# Side-chain changes in a nanobody designed against Pseudomonas YjhB

The target is the ADP-ribose pyrophosphatase YjhB, a NUDIX family protein from Pseudomonas.

Target sequence: MRVRKSARLLVVSPARRILLFRFAHASGALNGSSYWATPGGAVEEGETFASAALRELLEETGIRAPSLGEPVGFRRFEMRMSDGEVVEALEHYFYVRAATEEVCNSLWTTEERAVIAEHRWWTLDDLPLSEETIWPERLTEMVARALAA

Starting nanobody, numbered sequentially along the chain: QVQLVESGGGSVQAGGSLRLSCAASGSTISNYDMAWFRQAPGKGREGVAVIGIRVYRADAVKGRFTISQDNAKNTLYLQMNSLKPEDTAMYYCAALKKGLPNFNLDNVDYVLYWGQGTQVTVSS

In silico complex, binder last:
């Protein structure tokens, strides 16, 4: 089974809200699926998890950061890719303090434009109230740990 | 009205392998999250594996069983390797409501359709 390394970002605004994207698949193996997830993406050849996190942050939100601290969370699970391949996902989560709630999409890839339906800044209290699928499963706990550190 | 028909069950010595298939008709399996459950004699049904956006497997089968599906053939599979006598059970294909965030393998309330089952017997 192929291991897919990903860097994810807990982007928290001055209003103490976290940024999530809603992914909606209209084709492929995941057709008909909709869920909210943190910004982020695959670690590319030659990258560390941290350098991938900085790249994804810039690409998906427009935020430039000079560096990131240590990962604040980790996940390991099996997932199905849009081409139907099942992979072992290995995720490292990095905390990012955003200066504003602006999200710039000018650097989104063609694939991202096809599947990212919207973004939203969520208060931590709203997360457990949602009936939609939100990942990671214990996002509120992960953010709370990041804020306490 | 989805009908699910399992096949590929049988008897095998411990350490052996079997591949179960579940042929679906009446609807496409891509409209559901798909799963395998099993029921040993005298016990309740328990979840074995689920395939949706995420893949979940019971701890007892992790590393030994692999769930997969072929949407073109409208068929769900369970590859069972390194079989143990404890794997002896009736195995059921199931179609679940799509998009559930965290499937609890012990909770059957999410199952919309069941197959008839196929027997797997593992001798020591």
């Amino acid at each position: 089974m192929r291991v897919r390394k990903s860097a994810r970002l807990l982007v928290v605004s001055p209003a103490r809200r976290i940024l999530l994207f809603r992914f909606a698949h209209a084709s492929g193996a995941l057709n008909g699926s909709s869920y909210w997830a943190t910004p982020g993406g695959a670690v590319e050849e030659g990258e560390t998890f941290a350098s991938a996190a900085l790249r994804e942050l810039l690409e998906e939100t427009g935020i430039r950061a000079p560096s990131l601290g240590e990962p604040v969370g980790f996940r390991r699970f099996e997932m199905r890719m849009s081409d139907g391949e099942v992979v072992e996902a290995l995720e490292h989560y990095f905390y990012v303090r955003a200066a504003t709630e602006e999200v710039c999409n000018s650097l989104w890839t063609t694939e991202e434009r096809a599947v990212i339906a919207e973004h939203r800044w969520w208060t931590l209290d709203d997360l457990p109230l949602s009936e939609e699928t939100i990942w990671p499963e214990r996002l509120t706990e992960m953010v709370a740990r990041a804020l306490a550190a | 009205q989805v009908q699910l028909v399992e096949s590929g069950g049988g008897s095998v010595q411990a350490g052996g392998s079997l591949r179960l298939s579940c042929a679906a008709s009446g609807s496409t399996i891509s409209n559901y999250d798909m799963a395998w459950f099993r029921q040993a004699p005298g016990k309740g049904r328990e979840g074995v594996a689920v395939i949706g956006i995420r893949v979940y497997r019971a701890d007892a089968v992790k590393g030994r069983f692999t769930i997969s599906q072929d949407n073109a053939k409208n068929t769900l599979y369970l590859q069972m390797n390194s079989l143990k006598p404890e794997d002896t059970a009736m195995y059921y294909c199931a179609a679940l409501k799509k998009g559930l965030p965290n499937f609890n393998l012990d909770n059957v309330d999410y199952v919309l359709y069941w197959g008839q089952g196929t027997q797997v017997t593992v001798s020591s």

All structures and effects on binding here are computed rather than measured, and reflect how a structure prediction model judges each interface.

## 1. Gly99 to Asn

The nanobody's Gly99, in CDR3, touches the target through a backbone hydrogen bond to Thr133. With Asn here, the mutant is predicted to bind better than the starting design. It becomes the reference, the best design so far and the one on which further changes are made.

Asn99 keeps that bond, lies against target Ser33, and hydrogen bonds to both Ser33 and the backbone of Ser34. A small polar side chain probably helps by reaching groups on this target strand that glycine leaves unused.

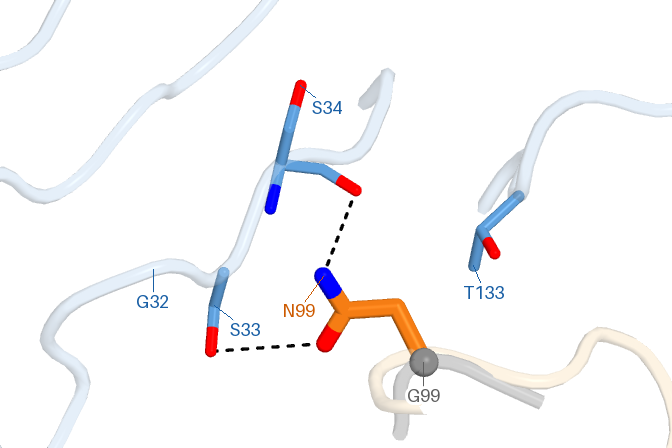
Gly99 to Asn, with the old residue in gray, the new side chain in orange and target Gly32, Ser33, Ser34 and Thr133 in blue. In every panel, a dashed line is a polar contact in that particular model; only those that persist from model to model count as bonds in the text.

## 2. Asn99 to Tyr

Asn99, which links target Ser33 and Ser34 with Thr133, now gives way to a large aromatic residue. By the model, this mutant is less likely to bind, so Asn stays.

Tyr99 rests against the same residues and still bonds to the Ser34 backbone, but the hydrogen bonds to Ser33 and Thr133 disappear. Added bulk seems a poor trade for well-placed polar contacts.

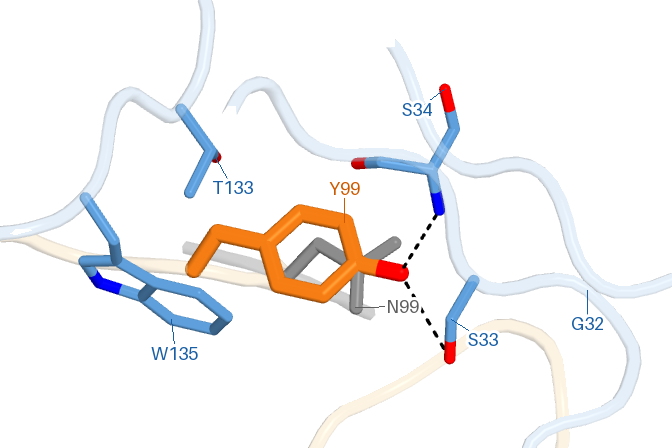
Asn99 to Tyr beside target Gly32, Ser33, Ser34, Thr133 and Trp135.

## 3. Tyr56 to Asn and Phe103 to Tyr

Tyr56 in CDR2 only grazes target Glu137, and Phe103 in CDR3 has no consistent contact with the target. The double mutant is predicted to bind far better, and both changes enter the reference.

Tyr103 now sits against target Trp135, while Asn56 makes no lasting contact. Nanobody Asn99 also settles against target Ser34. The new aromatic pairing is a plausible source of the gain, but the changes arrive together and neither can take sole credit.

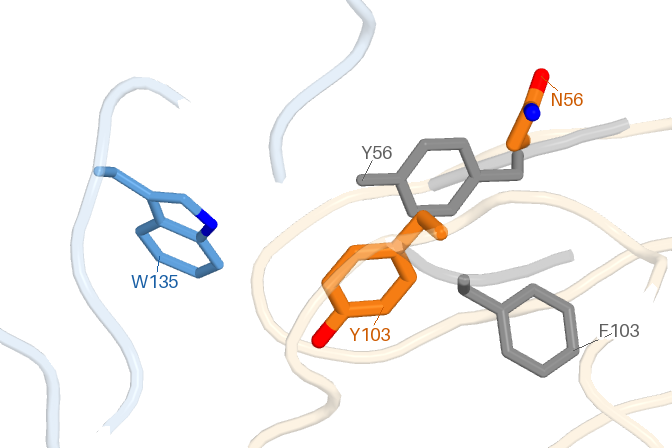
Phe103 to Tyr and Tyr56 to Asn with target Trp135, the old binder laid onto the new pose.

## 4. Asn99 to His and Pro101 to Arg

In CDR3, Asn99 contacts target Ser33, Ser34 and Thr133, while Pro101 brushes Thr133, Trp135 and Glu137. Changing both gives a mutant predicted to bind worse, and neither change is kept.

His99 hydrogen bonds to the target backbone at Gly32 and Ser34. Arg101 forms a salt bridge with target Glu131 and bonds to the backbone there and at Ser130. Nanobody Lys98 does lose its contact with target Gly32, but the contacts hardly explain the result. One possibility is that the loop misses the rigidity of proline.

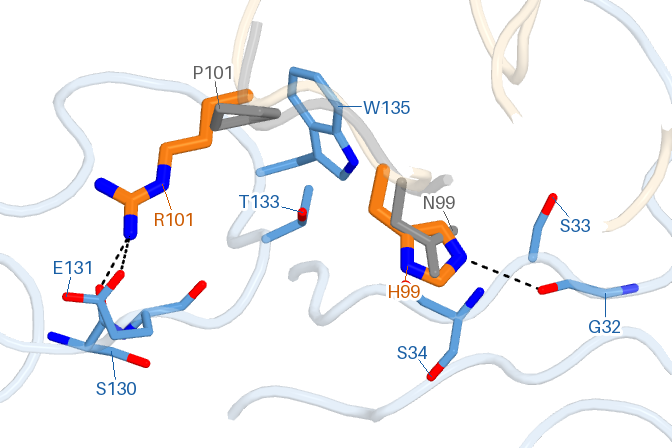
Asn99 to His and Pro101 to Arg, with target Gly32 through Ser34, Ser130, Glu131, Thr133 and Trp135.

## 5. Ile53 to Leu and Leu100 to Gly

Ile53 in CDR2 nestles against target Ser33, Tyr35 and Trp135, and its backbone hydrogen bonds to that of Arg80. Leu100 in CDR3 only skims target Thr133 and Trp135. The model finds this mutant far less likely to bind, and the reference stands.

Leu53 retains the old contacts except Ser33, and Gly100 has no steady partner. Nanobody Asn99 shifts its packing from target Ser33 and Ser34 to Thr133. Altered branching at 53 could spoil the fit, or glycine could loosen CDR3; this mutant cannot separate the two.

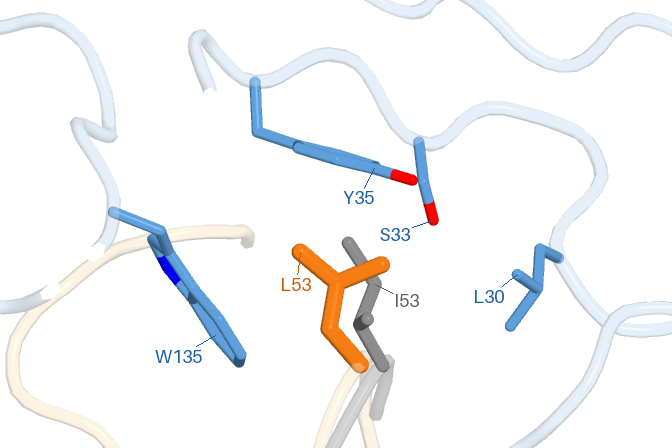
Ile53 to Leu among target Leu30, Ser33, Tyr35 and Trp135.

## 6. Arg57 to His and Tyr103 to Asn

Arg57 in CDR2 forms a salt bridge with target Glu78, and Tyr103 in CDR3 leans on target Trp135. Predicted binding is far worse with these changes, so both are dropped.

His57 scarcely reaches Glu78, and Asn103 leaves Trp135 for a faint contact with target Glu137. A charge pair and an aromatic contact vanish together, and either loss could account for the result.

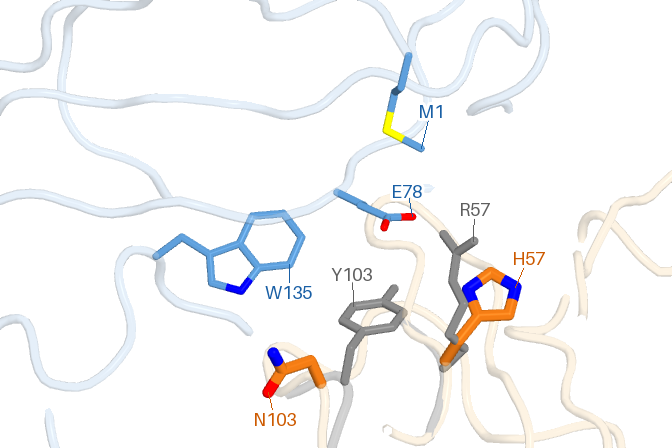
Arg57 to His and Tyr103 to Asn, with target Met1, Glu78 and Trp135.

## 7. Asn99 to Gly

This change restores the starting glycine, removing the side chain that lies along target Ser33 and Ser34. The mutant is predicted to bind worse, and Asn99 remains.

Gly99 keeps only the backbone hydrogen bond to target Thr133. This mirrors the first mutant and suggests that the Asn side chain still contributes with Asn56 and Tyr103 in the nanobody.

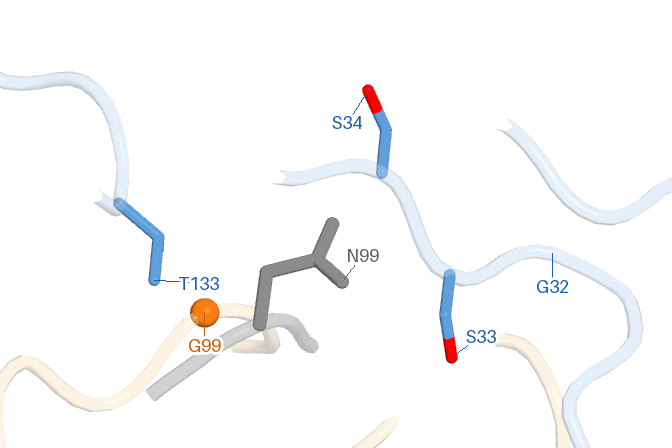
Asn99 to Gly next to target Gly32, Ser33, Ser34 and Thr133.

## 8. Arg57 to His

Arg57, the salt-bridge partner of target Glu78, now changes alone. By the model, the mutant is about as likely to bind as the reference, which keeps Arg.

His57 again makes only slight contact with Glu78, so the salt bridge appears dispensable. That points to Tyr103 to Asn as the main cause of the large drop in mutant 6, and supports a role for the tyrosine's contact with target Trp135.

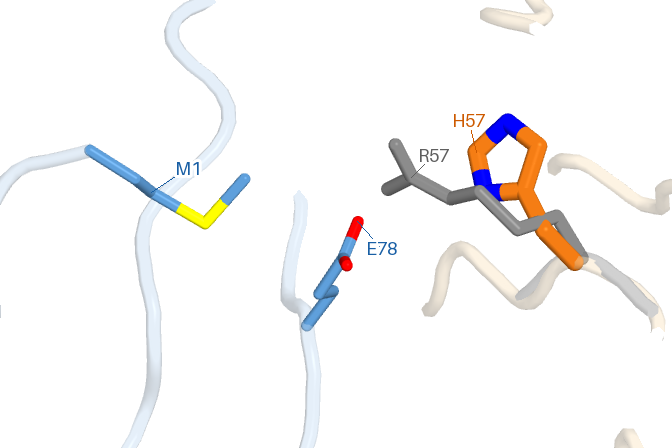
Arg57 to His, shown with target Met1 and Glu78.

## 9. Arg54 to Tyr

Arg54 in CDR2 has mixed surroundings on the target: it rests on Phe77 and pairs with Glu137, but also sits near the positive charge of Arg75. The Tyr mutant is predicted to bind far worse and is set aside.

Tyr54 hydrogen bonds to Arg75 and presses against it, Phe77 and target Trp135. These contacts look reasonable and do not explain such a large drop. The lost salt bridge may matter, or a bulky, rigid ring may fit awkwardly here.

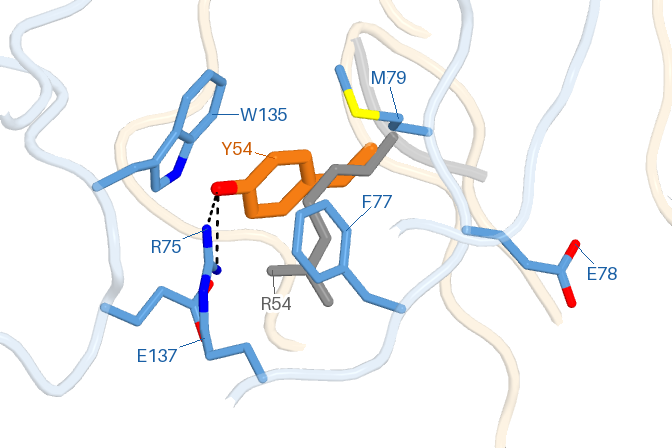
Arg54 to Tyr amid target Arg75, Phe77, Glu78, Met79, Trp135 and Glu137.

## 10. Arg54 to Phe

The same Arg54, which contacts target Phe77 and Glu137, is replaced by a ring with no hydroxyl. This mutant is less likely to bind, by the model, and the reference is unchanged.

Phe54 meets target Phe77, Met79 and Trp135, but cannot form the salt bridge. CDR3 gains contacts with target Gly32, Glu131 and Thr133, while nanobody Tyr103, Val55 and Lys98 lose theirs with target Trp135, Val86 and Ser33, respectively. The patch seems to accommodate a large ring only at some cost to its neighbors.

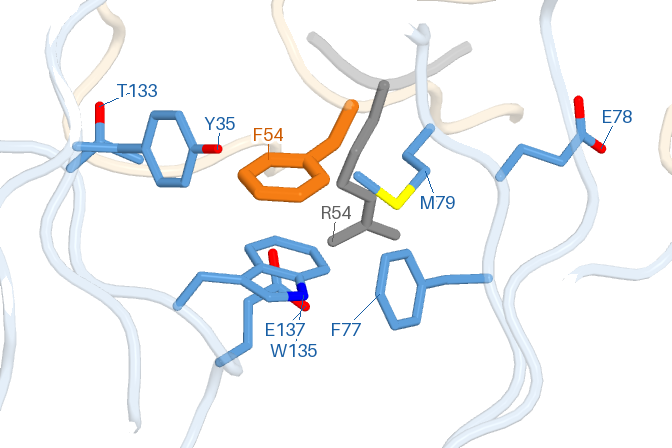
Arg54 to Phe with target residues including Tyr35, Phe77, Met79, Trp135 and Glu137.

## 11. Leu100 to His

Leu100 makes only glancing contact with target Thr133 and Trp135. With His in its place, the nanobody is predicted to bind worse, so Leu is retained.

His100 just brushes Thr133, and the contacts offer little explanation. Leucine may help shape CDR3 in a way that the more polar histidine does not.

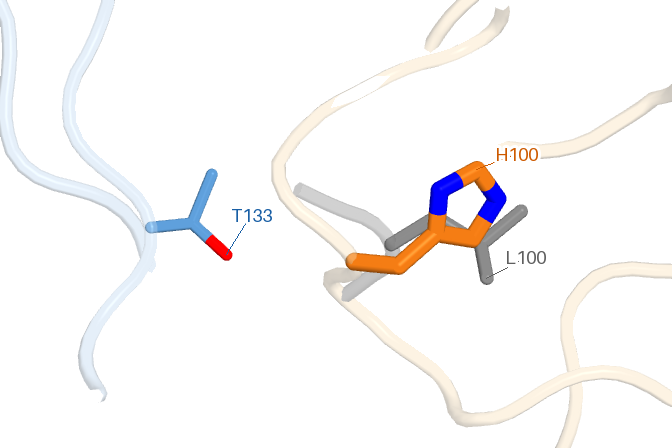
Leu100 to His near target Thr133.

## 12. Pro101 to Asp

Pro101 lightly touches target Thr133, Trp135 and Glu137. Asp makes binding far less likely, by the model, and is not carried forward.

Asp101 finds no stable contact, and nanobody Lys98 and Asn99 both stop resting on target Ser33. Proline may hold those neighbors in position, which would also fit mutant 4. A negative charge could additionally be unwelcome near target Glu131 and Glu137.

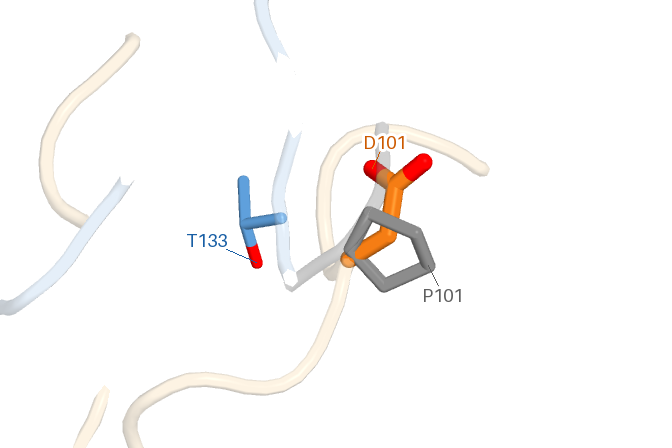
Pro101 to Asp, shown with target Thr133.

## 13. Arg54 to Gly

This change removes the side chain that lies on target Phe77 and pairs with Glu137. The mutant is predicted to bind far worse, leaving the reference as it is.

The model cannot place this nanobody on the target with confidence, so there are no new contacts to interpret. Glycine presumably gives up useful packing and makes CDR2 more flexible.

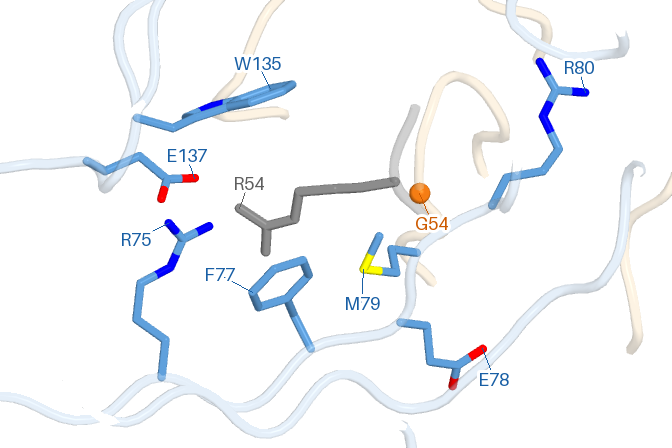
Arg54 to Gly laid onto the reference's pose, with target Arg75, Phe77 through Arg80, Trp135 and Glu137.

## 14. Ile53 to Pro

Ile53 touches target Ser33, Tyr35 and Trp135 and pairs backbone to backbone with Arg80. The Pro mutant is predicted to bind better and becomes the reference.

Pro53 keeps the Tyr35 and Trp135 contacts and the Arg80 bond, although nanobody Gly52 loses its own bond to Arg80. In CDR3, Asn99 gains a hydrogen bond to the backbone of target Gly32, and the bond to target Thr133 passes from Asn99 to Leu100. Proline may fix CDR2 in a suitable shape while still offering a nonpolar surface to the aromatic rings.

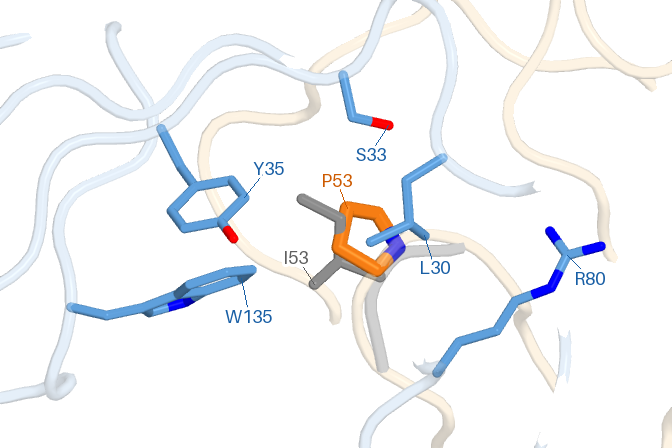
Ile53 to Pro among target Leu30, Ser33, Tyr35, Arg80 and Trp135.

## 15. Arg54 to Val

With Pro53 beside it, Arg54 lies against target Phe77 and Trp135 and no longer shows a salt bridge to Glu137. The Val mutant is more likely to bind, by the model, and the change is kept.

Val54 touches the same aromatic residues. A compact, branched side chain probably supplies the packing that Gly lacks without the bulk of Phe or Tyr. Those mutants were made alongside Ile53, however, when there was a salt bridge to lose, so the benefit of Val may depend on Pro53.

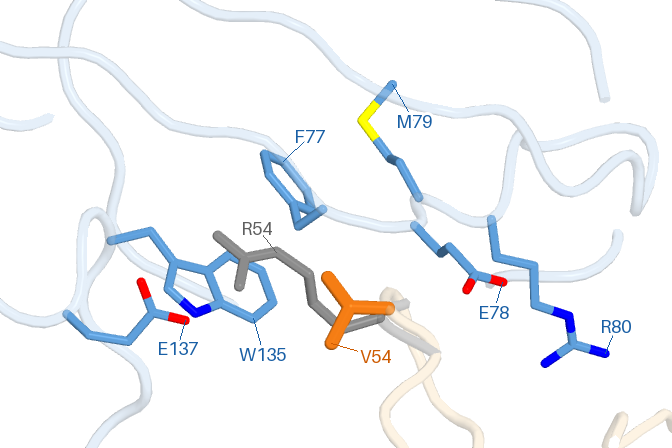
Arg54 to Val with target Phe77 through Arg80, Trp135 and Glu137.

## The best design and what the target wants

Mutant 15 is the best overall, carrying Ile53 to Pro, Arg54 to Val, Tyr56 to Asn, Gly99 to Asn and Phe103 to Tyr. It is predicted to bind far better than the starting nanobody, and its interface is modelled with confidence.

Final sequence: QVQLVESGGGSVQAGGSLRLSCAASGSTISNYDMAWFRQAPGKGREGVAVIGPVVNRADAVKGRFTISQDNAKNTLYLQMNSLKPEDTAMYYCAALKKNLPNYNLDNVDYVLYWGQGTQVTVSS

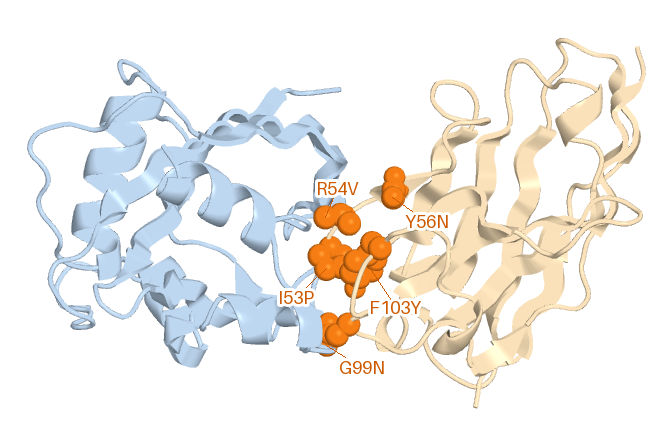
The whole final complex, with the target in pale blue, the nanobody in pale orange and the side chains that differ from the start as orange spheres.

In CDR2, the predictions favor compact nonpolar residues against the target's aromatic patch: Pro53 on Tyr35 and Trp135, together with Val54 on Phe77 and Trp135. The backbones of nanobody Pro53 and Val55 pair with the target strand at Arg80 and Glu78. The salt bridge from nanobody Arg57 seems to matter little, since His does about as well.

In CDR3, they favor a small polar Asn99 that hydrogen bonds to the target backbone at Gly32 and Ser34, and an aromatic Tyr103 against target Trp135. They also favor keeping nanobody Leu100 and Pro101, perhaps for the loop shape these residues support.

The changes to avoid, in the backgrounds tried, are large rings or glycine at nanobody positions 54 and 99, His at 100, Asp at 101 and probably Asn at 103. Extra hydrogen bonds and salt bridges do not reliably improve predicted binding; this target appears to prefer side chains that fit closely and leave both loops well positioned.